Target, the transcriptional regulator MntR from Akkermansiaceae: MSTPFTRLSRSAEDYLEAIGHLCRESGKAQVSDVAAMLNVKKPSVTAAVHQLAEEGLITYRRYAPIELTERGKQYADRVIQSHRILQRFLVEIAGLTPERAEIAACSMEHILTFEEIDDMGARLEQQS

Starting nanobody (VHH): EVQLVESGGGLVQAGGSLRLSCVASGIAVYLETLAWYRQPPGNERDWVATIYSRMIGYADSVKGRFTVSRDNAKNTLYLQMNSLEPEDTATYYCWDRFNKIWGQGTLVTVSS

The predicted pose of the binder on its target:
Amino acid sequence: MSTPFTRLSRSAEDYLEAIGHLCRESGKAQVSDVAAMLNVKKPSVTAAVHQLAEEGLITYRRYAPIELTERGKQYADRVIQSHRILQRFLVEIAGLTPERAEIAACSMEHILTFEEIDDMGARLEQQS
Amino acid sequence: EVQLVESGGGLVQAGGSLRLSCVASGIAVYLETLAWYRQPPGNERDWVATIYSRMIGYADSVKGRFTVSRDNAKNTLYLQMNSLEPEDTATYYCWDRFNKIWGQGTLVTVSS
Repeated sequence: MSTPFTRLSRSAEDYLEAIGHLCRESGKAQVSDVAAMLNVKKPSVTAAVHQLAEEGLITYRRYAPIELTERGKQYADRVIQSHRILQRFLVEIAGLTPERAEIAACSMEHILTFEEIDDMGARLEQQS
Repeated sequence: EVQLVESGGGLVQAGGSLRLSCVASGIAVYLETLAWYRQPPGNERDWVATIYSRMIGYADSVKGRFTVSRDNAKNTLYLQMNSLEPEDTATYYCWDRFNKIWGQGTLVTVSS
């Protein structure tokens, strides 16, 4: 039985989310693409990539693309889905504009547990 | 139901520009991971660009020439294509990753 995900830092989750999008769409994630996507410098990406590899979420070797492990794919999907749930909740229930919801969801997703966000998602399905 | 409808394709001379539109219904574009793909004649679909929240990624072949944007009020995704080359000739598709829905496509032909 797998261990539930302990929430990583906000920064680490943002890196994993970006890597997840790049891997799914282009088939590979290069350090330069992650840096551009997050508007950070390459050394910051390299440091984050080493930490994510230590956590078993990605594999990385110098001069090769970043690859997600199965655990990394699952975590990235959880973060991406959590962000989407929060945006929808903020617009549909709280009445925020999409632009405000985007900003607020980015902050809230690192404060709430995955379970709390999932419960918010369940409430959205009941309203439909 | 979820639908994506692309438009704006056509014939253009090399070096020219086109703006493609993808109008969504049944979803709100601000909630989705949306992408542009293209299928050159006789080839597989290739990824072009993805937008998710404020994050945008581009394929190497289009970086600096193509720009993705969206308009939440019009529920529309855009692809601005500049400095077009004959190699950009393809049917361009809008893709919604969450719902796994493709649009019907819009043909772009770039002539020499």

The site is mostly helical. On the target, one stretch runs from Glu17 to Glu25, with Met37 and Leu38 nearby, another from Ile80 to Val91, and a third from Pro98 to Glu109. Numbering is sequential along each chain, with no antibody scheme applied. All structures and outcomes here reflect how a prediction model sees the interface, and none was measured in a lab. Each variant is compared with the template, the best design up to that point, beginning with the starting nanobody.

Ser53His + Met55Leu, in CDR2, is computed to be unfavorable. Ser53 hydrogen-bonds to target Glu102, while histidine bonds to Gln87 instead and rests against His83 and Glu102. Met55 reaches target Glu17, Ala18, Met37 and Leu38, but the shorter, branched leucine keeps only Glu17 and Met37. Either change could be responsible.

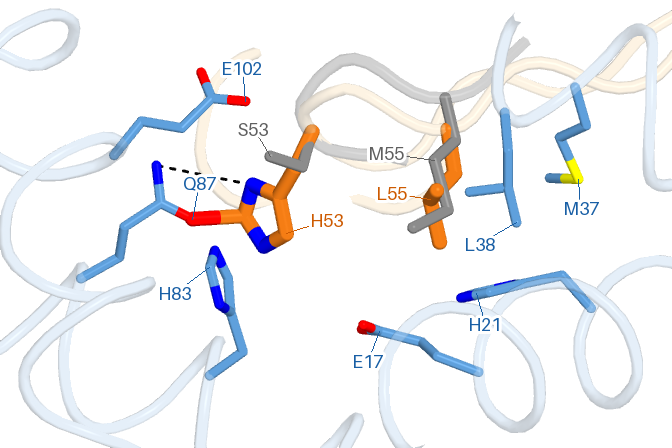
Met55Leu and Ser53His near target Glu17, Met37, Gln87 and Glu102, with old side chains in gray, new ones in orange and target residues in blue. The close-ups each come from a single predicted structure, whose polar contacts are dashed; the discussion ignores those that don't recur across predictions.

Leu31Gly, in CDR1, is computed to be strongly unfavorable. Leu31 lies against target Arg84, Gln87 and Arg88, and its backbone hydrogen-bonds to Arg84. With glycine, the model cannot place the binder reliably. Leucine probably covers the nonpolar stems of those long side chains, whereas glycine offers no surface and loosens the loop.

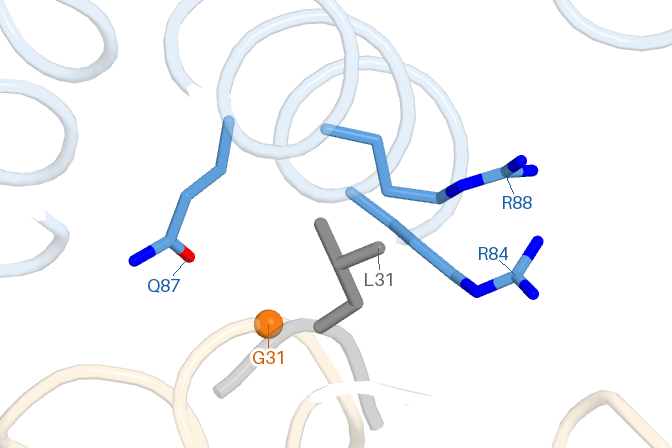
Leu31Gly beside target Arg84, Gln87 and Arg88.

Glu32Asp + Phe98Tyr comes out neutral. Aspartate preserves the salt bridge from CDR1 to target Arg84. In CDR3, tyrosine keeps the ring against that arginine and adds a hydrogen bond, while the backbone bond from binder Leu31 disappears. The gain and loss may cancel, and the template stays.

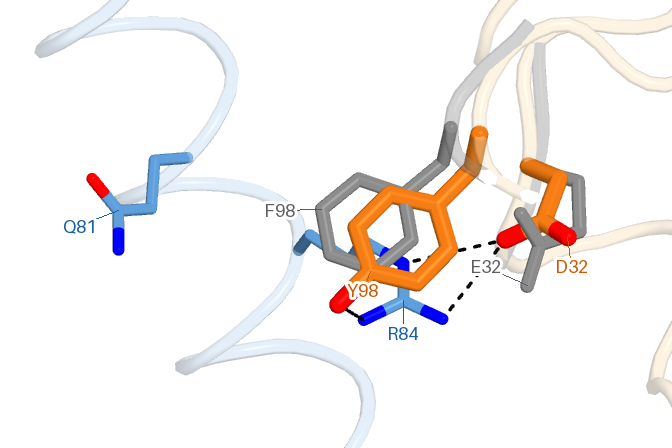
Phe98Tyr and Glu32Asp with target Gln81 and Arg84.

For Arg54Asn + Ile56Phe + Phe98Trp, the computed effect is unfavorable. Position 54 loses its backbone hydrogen bond to target Glu102, and position 56 only grazes Met37 with either side chain. Tryptophan adds target Ile80 to the Arg84 contact, but binder Trp47, Thr50 and Arg97 all lose their interactions with target Glu25. The larger ring may shift the binder, though its effect is not isolated.

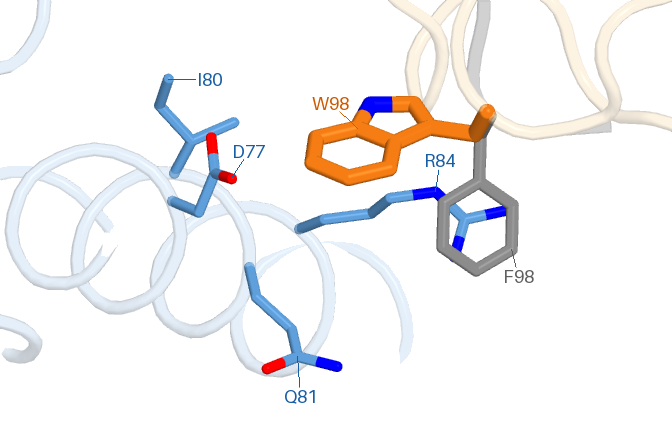
Phe98Trp among target Asp77, Ile80, Gln81 and Arg84.

Glu32Tyr + Thr33Phe is also computed to be unfavorable, and no dependable pose emerges. In the template, Glu32 pairs with target Arg84 and Thr33 sits against target His21. Two adjacent aromatics remove the negative charge and add considerable bulk, and either could be the problem.

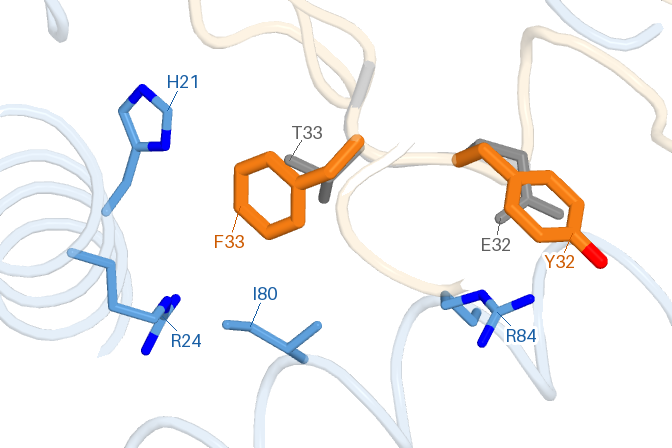
Thr33Phe and Glu32Tyr with target His21, Arg24, Ile80 and Arg84.

Tyr58Ala + Arg97Ser is computed to be favorable. Arg97 forms a salt bridge with target Glu25 but also sits close to the like-charged Arg24. Serine hydrogen-bonds to target His21 and, through its backbone, to Arg24, so a small polar residue seems to suit this spot. Tyr58 has no stable contact, and alanine just brushes target Ala36. The framework also resettles, with binder Trp47 moving from target Glu25 to Leu22 and Asp33. The credit cannot be divided, and both mutations enter the template.

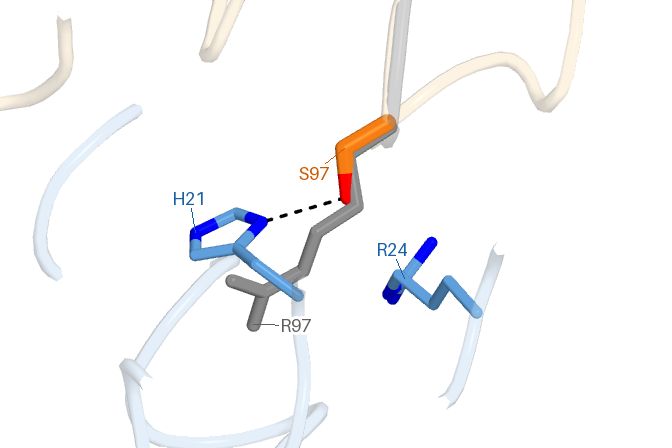
Arg97Ser beside target His21 and Arg24, with the old binder overlaid on the new pose.

The computed effect of Tyr52Arg is favorable. In this template, the tyrosine simply leans on target Glu17. Arginine turns that contact into a salt bridge and also hydrogen-bonds to target His83. A long, positive side chain plausibly complements this acidic part of the site better than a neutral ring. Arg52 is carried forward.

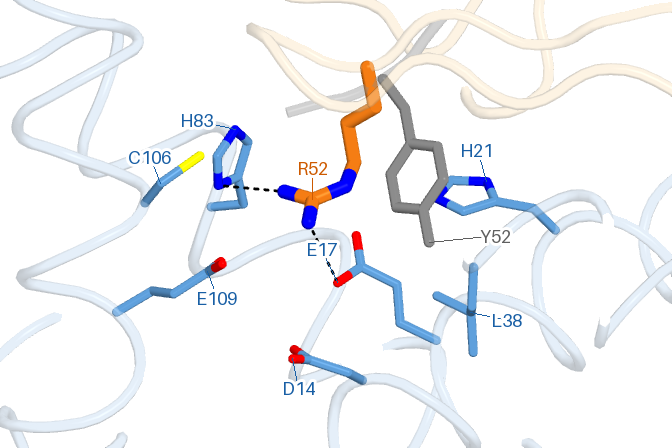
Tyr52Arg among target Asp14, Glu17, His83 and Glu109.

Tyr30Glu + Gly57Leu + Trp95Tyr proves strongly unfavorable in the computation, leaving the binding pose uncertain. Tyr30 lies over target Gln87, Val91 and Pro98, a partly hydrophobic patch that should suit glutamate poorly. Gly57 skims target Ala36 and Met37, where leucine may not fit, and Trp95 covers target Arg24 and Glu25. Any of these changes could contribute.

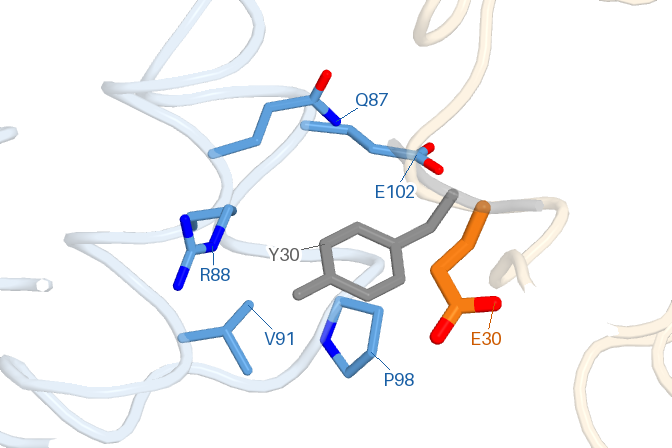
Tyr30Glu near target Gln87, Val91 and Pro98, with the variant overlaid on the earlier design's pose.

Ile56Met makes essentially no computed difference. Isoleucine has only a glancing contact with target Met37, and methionine has no consistent partner, so this side chain appears peripheral. The template is unchanged.

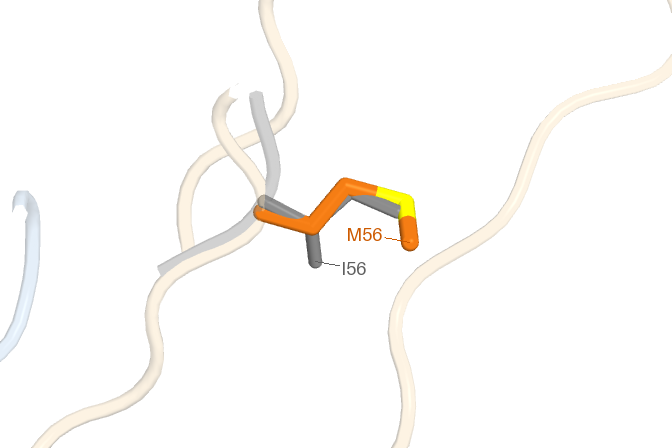
Ile56Met, with no target residue close enough to be drawn.

Ile56Met + Lys100Val is likewise neutral. Position 56 remains at the fringe of target Met37, and valine gives up most of the lysine's contact with target Arg24. Meanwhile, binder Arg45 gains a salt bridge to target Glu25 and binder Phe98 reaches Ile80. These exchanges bring no net benefit, and neither mutation is kept.

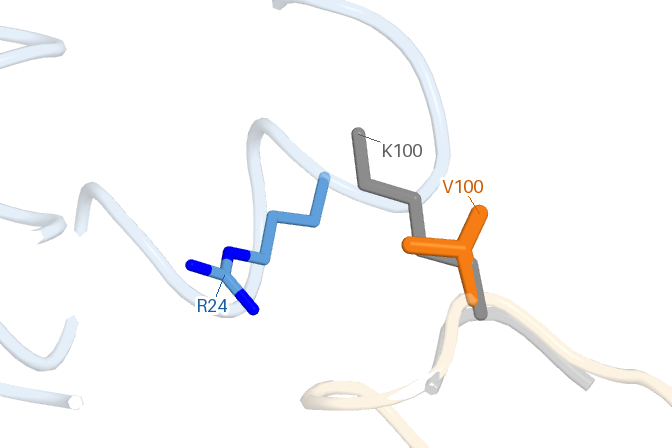
Lys100Val next to target Arg24.

Arg54Gly + Ile56Met + Phe98Met is computed to be favorable. Position 54 gives up contact with target Ile103 and sits loosely by Met37 and Leu38, while binder Met55 gains Glu17, Ala18 and His21. Glycine may let CDR2 settle differently. Met98 keeps the backbone bond to target Arg24 and the contact with Arg84, trading Gln81 for the hydrophobic Ile80. Ile56Met is neutral alone, which points toward the other mutations without separating them. All three join the template.

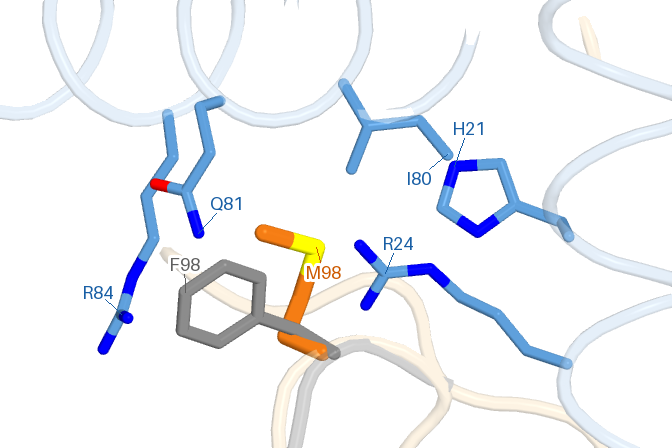
Phe98Met among target Arg24, Ile80, Gln81 and Arg84.

Gly57Met is computed to be strongly unfavorable. Gly57 now makes a backbone-to-backbone hydrogen bond with target Met37. Methionine replaces it with side-chain contact, and binder Arg52 loses target His83 while Ser53 loses Glu102. The loop probably needs a close approach that a bulky side chain prevents, which also fits the earlier variant containing Gly57Leu.

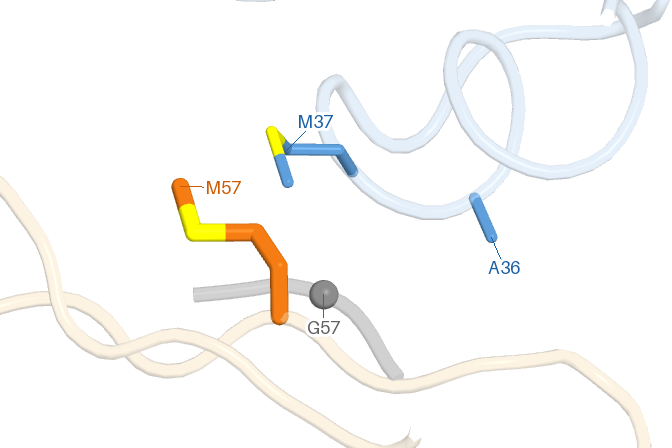
Gly57Met beside target Ala36 and Met37.

With Ser97Lys, the computed outcome is strongly unfavorable. Serine nestles against target His21, hydrogen-bonding to it and to Arg24, whereas the lysine variant has no trustworthy pose. A long, positive side chain likely brings both crowding and repulsion near Arg24, consistent with the earlier gain when Arg97 was replaced.

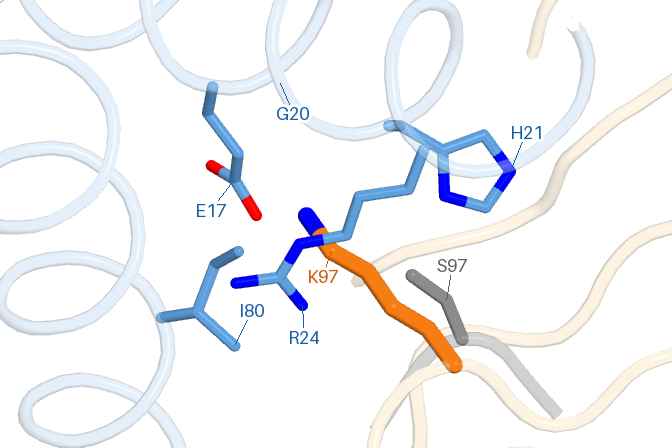
Ser97Lys among target Glu17, Gly20, His21 and Arg24.

Ser53Thr is computed to be about neutral. Threonine retains serine's contact with target Glu102, adds a backbone hydrogen bond to it and reaches Cys106. There seems to be room for a methyl group, but the extra contacts yield no clear gain, so Ser53 stays.

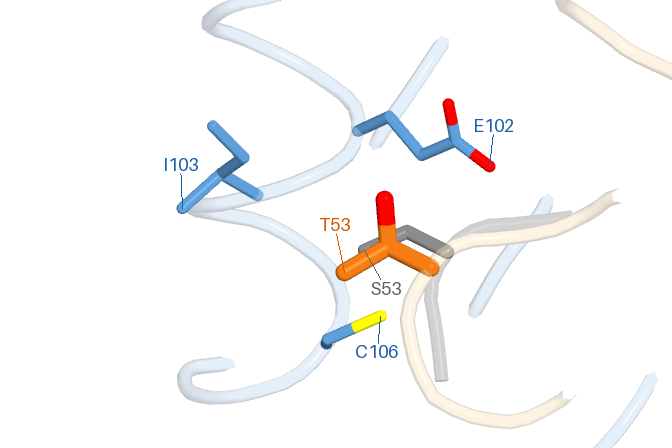
Ser53Thr with target Glu102, Ile103 and Cys106.

Arg52Tyr + Ser97Arg + Met98Phe, which restores three starting residues, is computed to be strongly unfavorable. The pose shifts, and position 52 loses its salt bridges to target Glu17 and Glu109 and its bond to His83. Arg97 finds target Asp77 and the Gly20 backbone, but gives up serine's hydrogen bonds to His21 and Arg24. Phe98 keeps target Arg84 and loses Ile80. The new contacts apparently do not make up for the old ones.

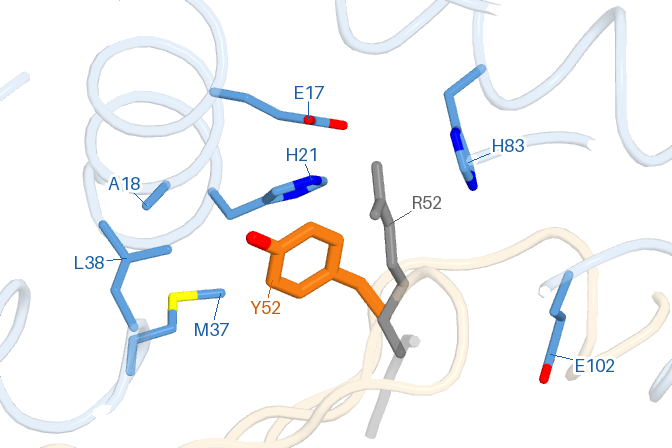
Arg52Tyr among target Glu17, His21, Met37 and His83.

On its own, Arg52Tyr is computed to be unfavorable. Tyrosine is well surrounded, hydrogen-bonding to target Glu17 and the backbone of Asp14 and Ala18, and touching His21, Met37 and Leu38. However, the salt bridges are gone, and binder Met55 loses target Glu17 and Ala18. Charge pairing seems to matter more here than broad contact, and the ring may compete with Met55 for space.

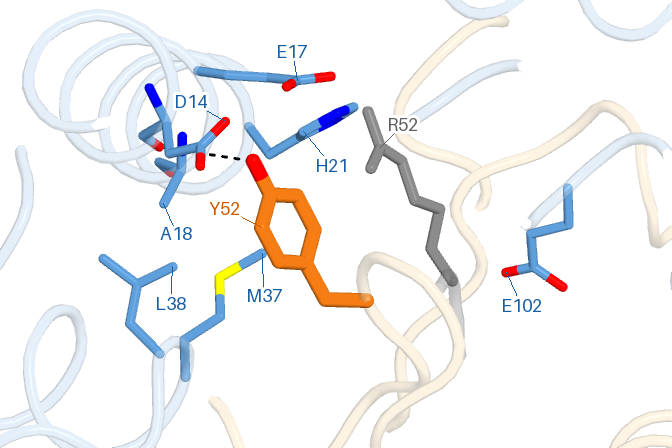
Arg52Tyr with target Asp14, Glu17, Ala18 and Leu38.

Glu32Pro + Ser53Gly + Ser97Asn has a strongly unfavorable computed effect. Proline lies against target His83, Arg84 and Gln87 but cannot form glutamate's salt bridge. Gly53 meets target Glu102 through a backbone bond, and Asn97 bonds to the Gly20 backbone in place of His21 and Arg24. Binder Arg52 also loses target His83. With several polar interactions disturbed together, no single mutation can be blamed.

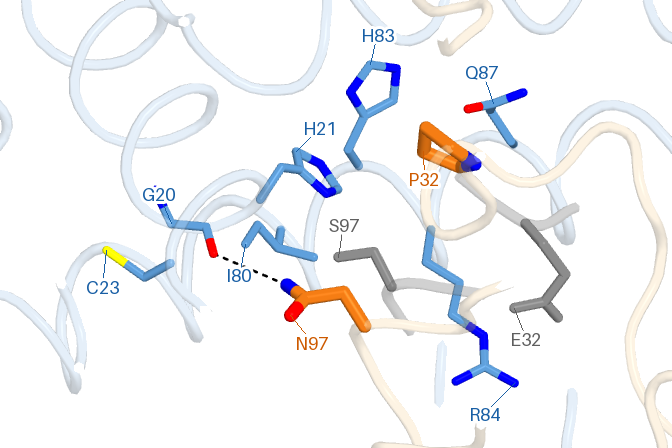
Ser97Asn and Glu32Pro near target Gly20, His21, His83 and Arg84.

Arg52Tyr + Ser97Asn is computed to be strongly unfavorable. Tyrosine again forfeits the salt bridges, while asparagine leaves target His21 to rest against Arg24 and hydrogen-bond to Glu25. The drop exceeds that of Arg52Tyr alone, suggesting that even a modestly larger polar residue is a poor substitute for Ser97.

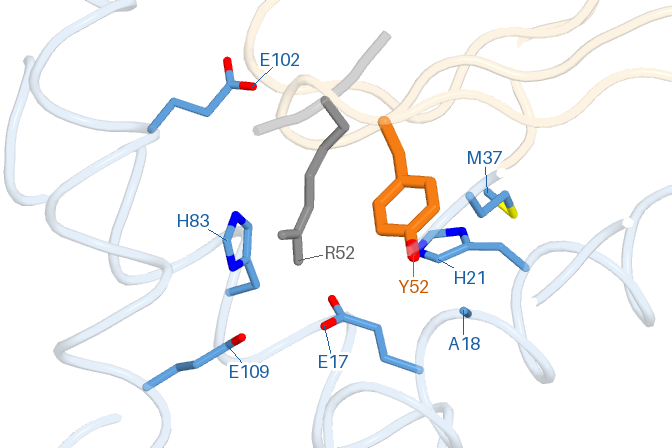
Arg52Tyr near target Glu17, His21, Met37 and Glu109.

The best design overall carries Tyr52Arg + Arg54Gly + Ile56Met + Tyr58Ala + Arg97Ser + Phe98Met. It is computed to be far more favorable than the start, and its interface is predicted with confidence.

Final nanobody: EVQLVESGGGLVQAGGSLRLSCVASGIAVYLETLAWYRQPPGNERDWVATIRSGMMGAADSVKGRFTVSRDNAKNTLYLQMNSLEPEDTATYYCWDSMNKIWGQGTLVTVSS

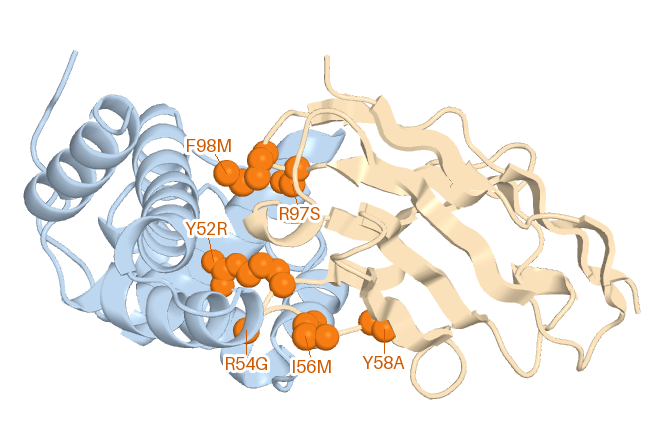
The whole final complex, with the target in pale blue, the binder in pale orange and side chains that differ from the start as orange spheres.

For this target, the predictions favor arginine at binder position 52, bridging target Glu17 and Glu109 and bonding to His83, and a small hydroxyl residue, serine, at position 97 beside target His21 and Arg24. They also favor glycine at 57, where the backbone meets target Met37, and a hydrophobic side chain such as leucine at 31, against target Gln87 and Arg88. Each of these has support from a single mutation.

The evidence elsewhere is less direct. The preferred designs keep an acid at binder position 32 for target Arg84 and an aromatic at 30 over target Val91 and Pro98. Flexible methionines at 55 and 98 cover target Ala18 and Met37 on one side and Ile80 on the other, while binder Trp47 and Trp95 add broad contact around target Leu22 and Glu25. Position 53 accepts serine or threonine, and 56 accepts isoleucine or methionine.

The predictions argue against bulk at binder position 57, longer or positively charged side chains at 97, removing the side chain at 31, and trading the charge at 52 for an aromatic ring, even one that touches more of the target.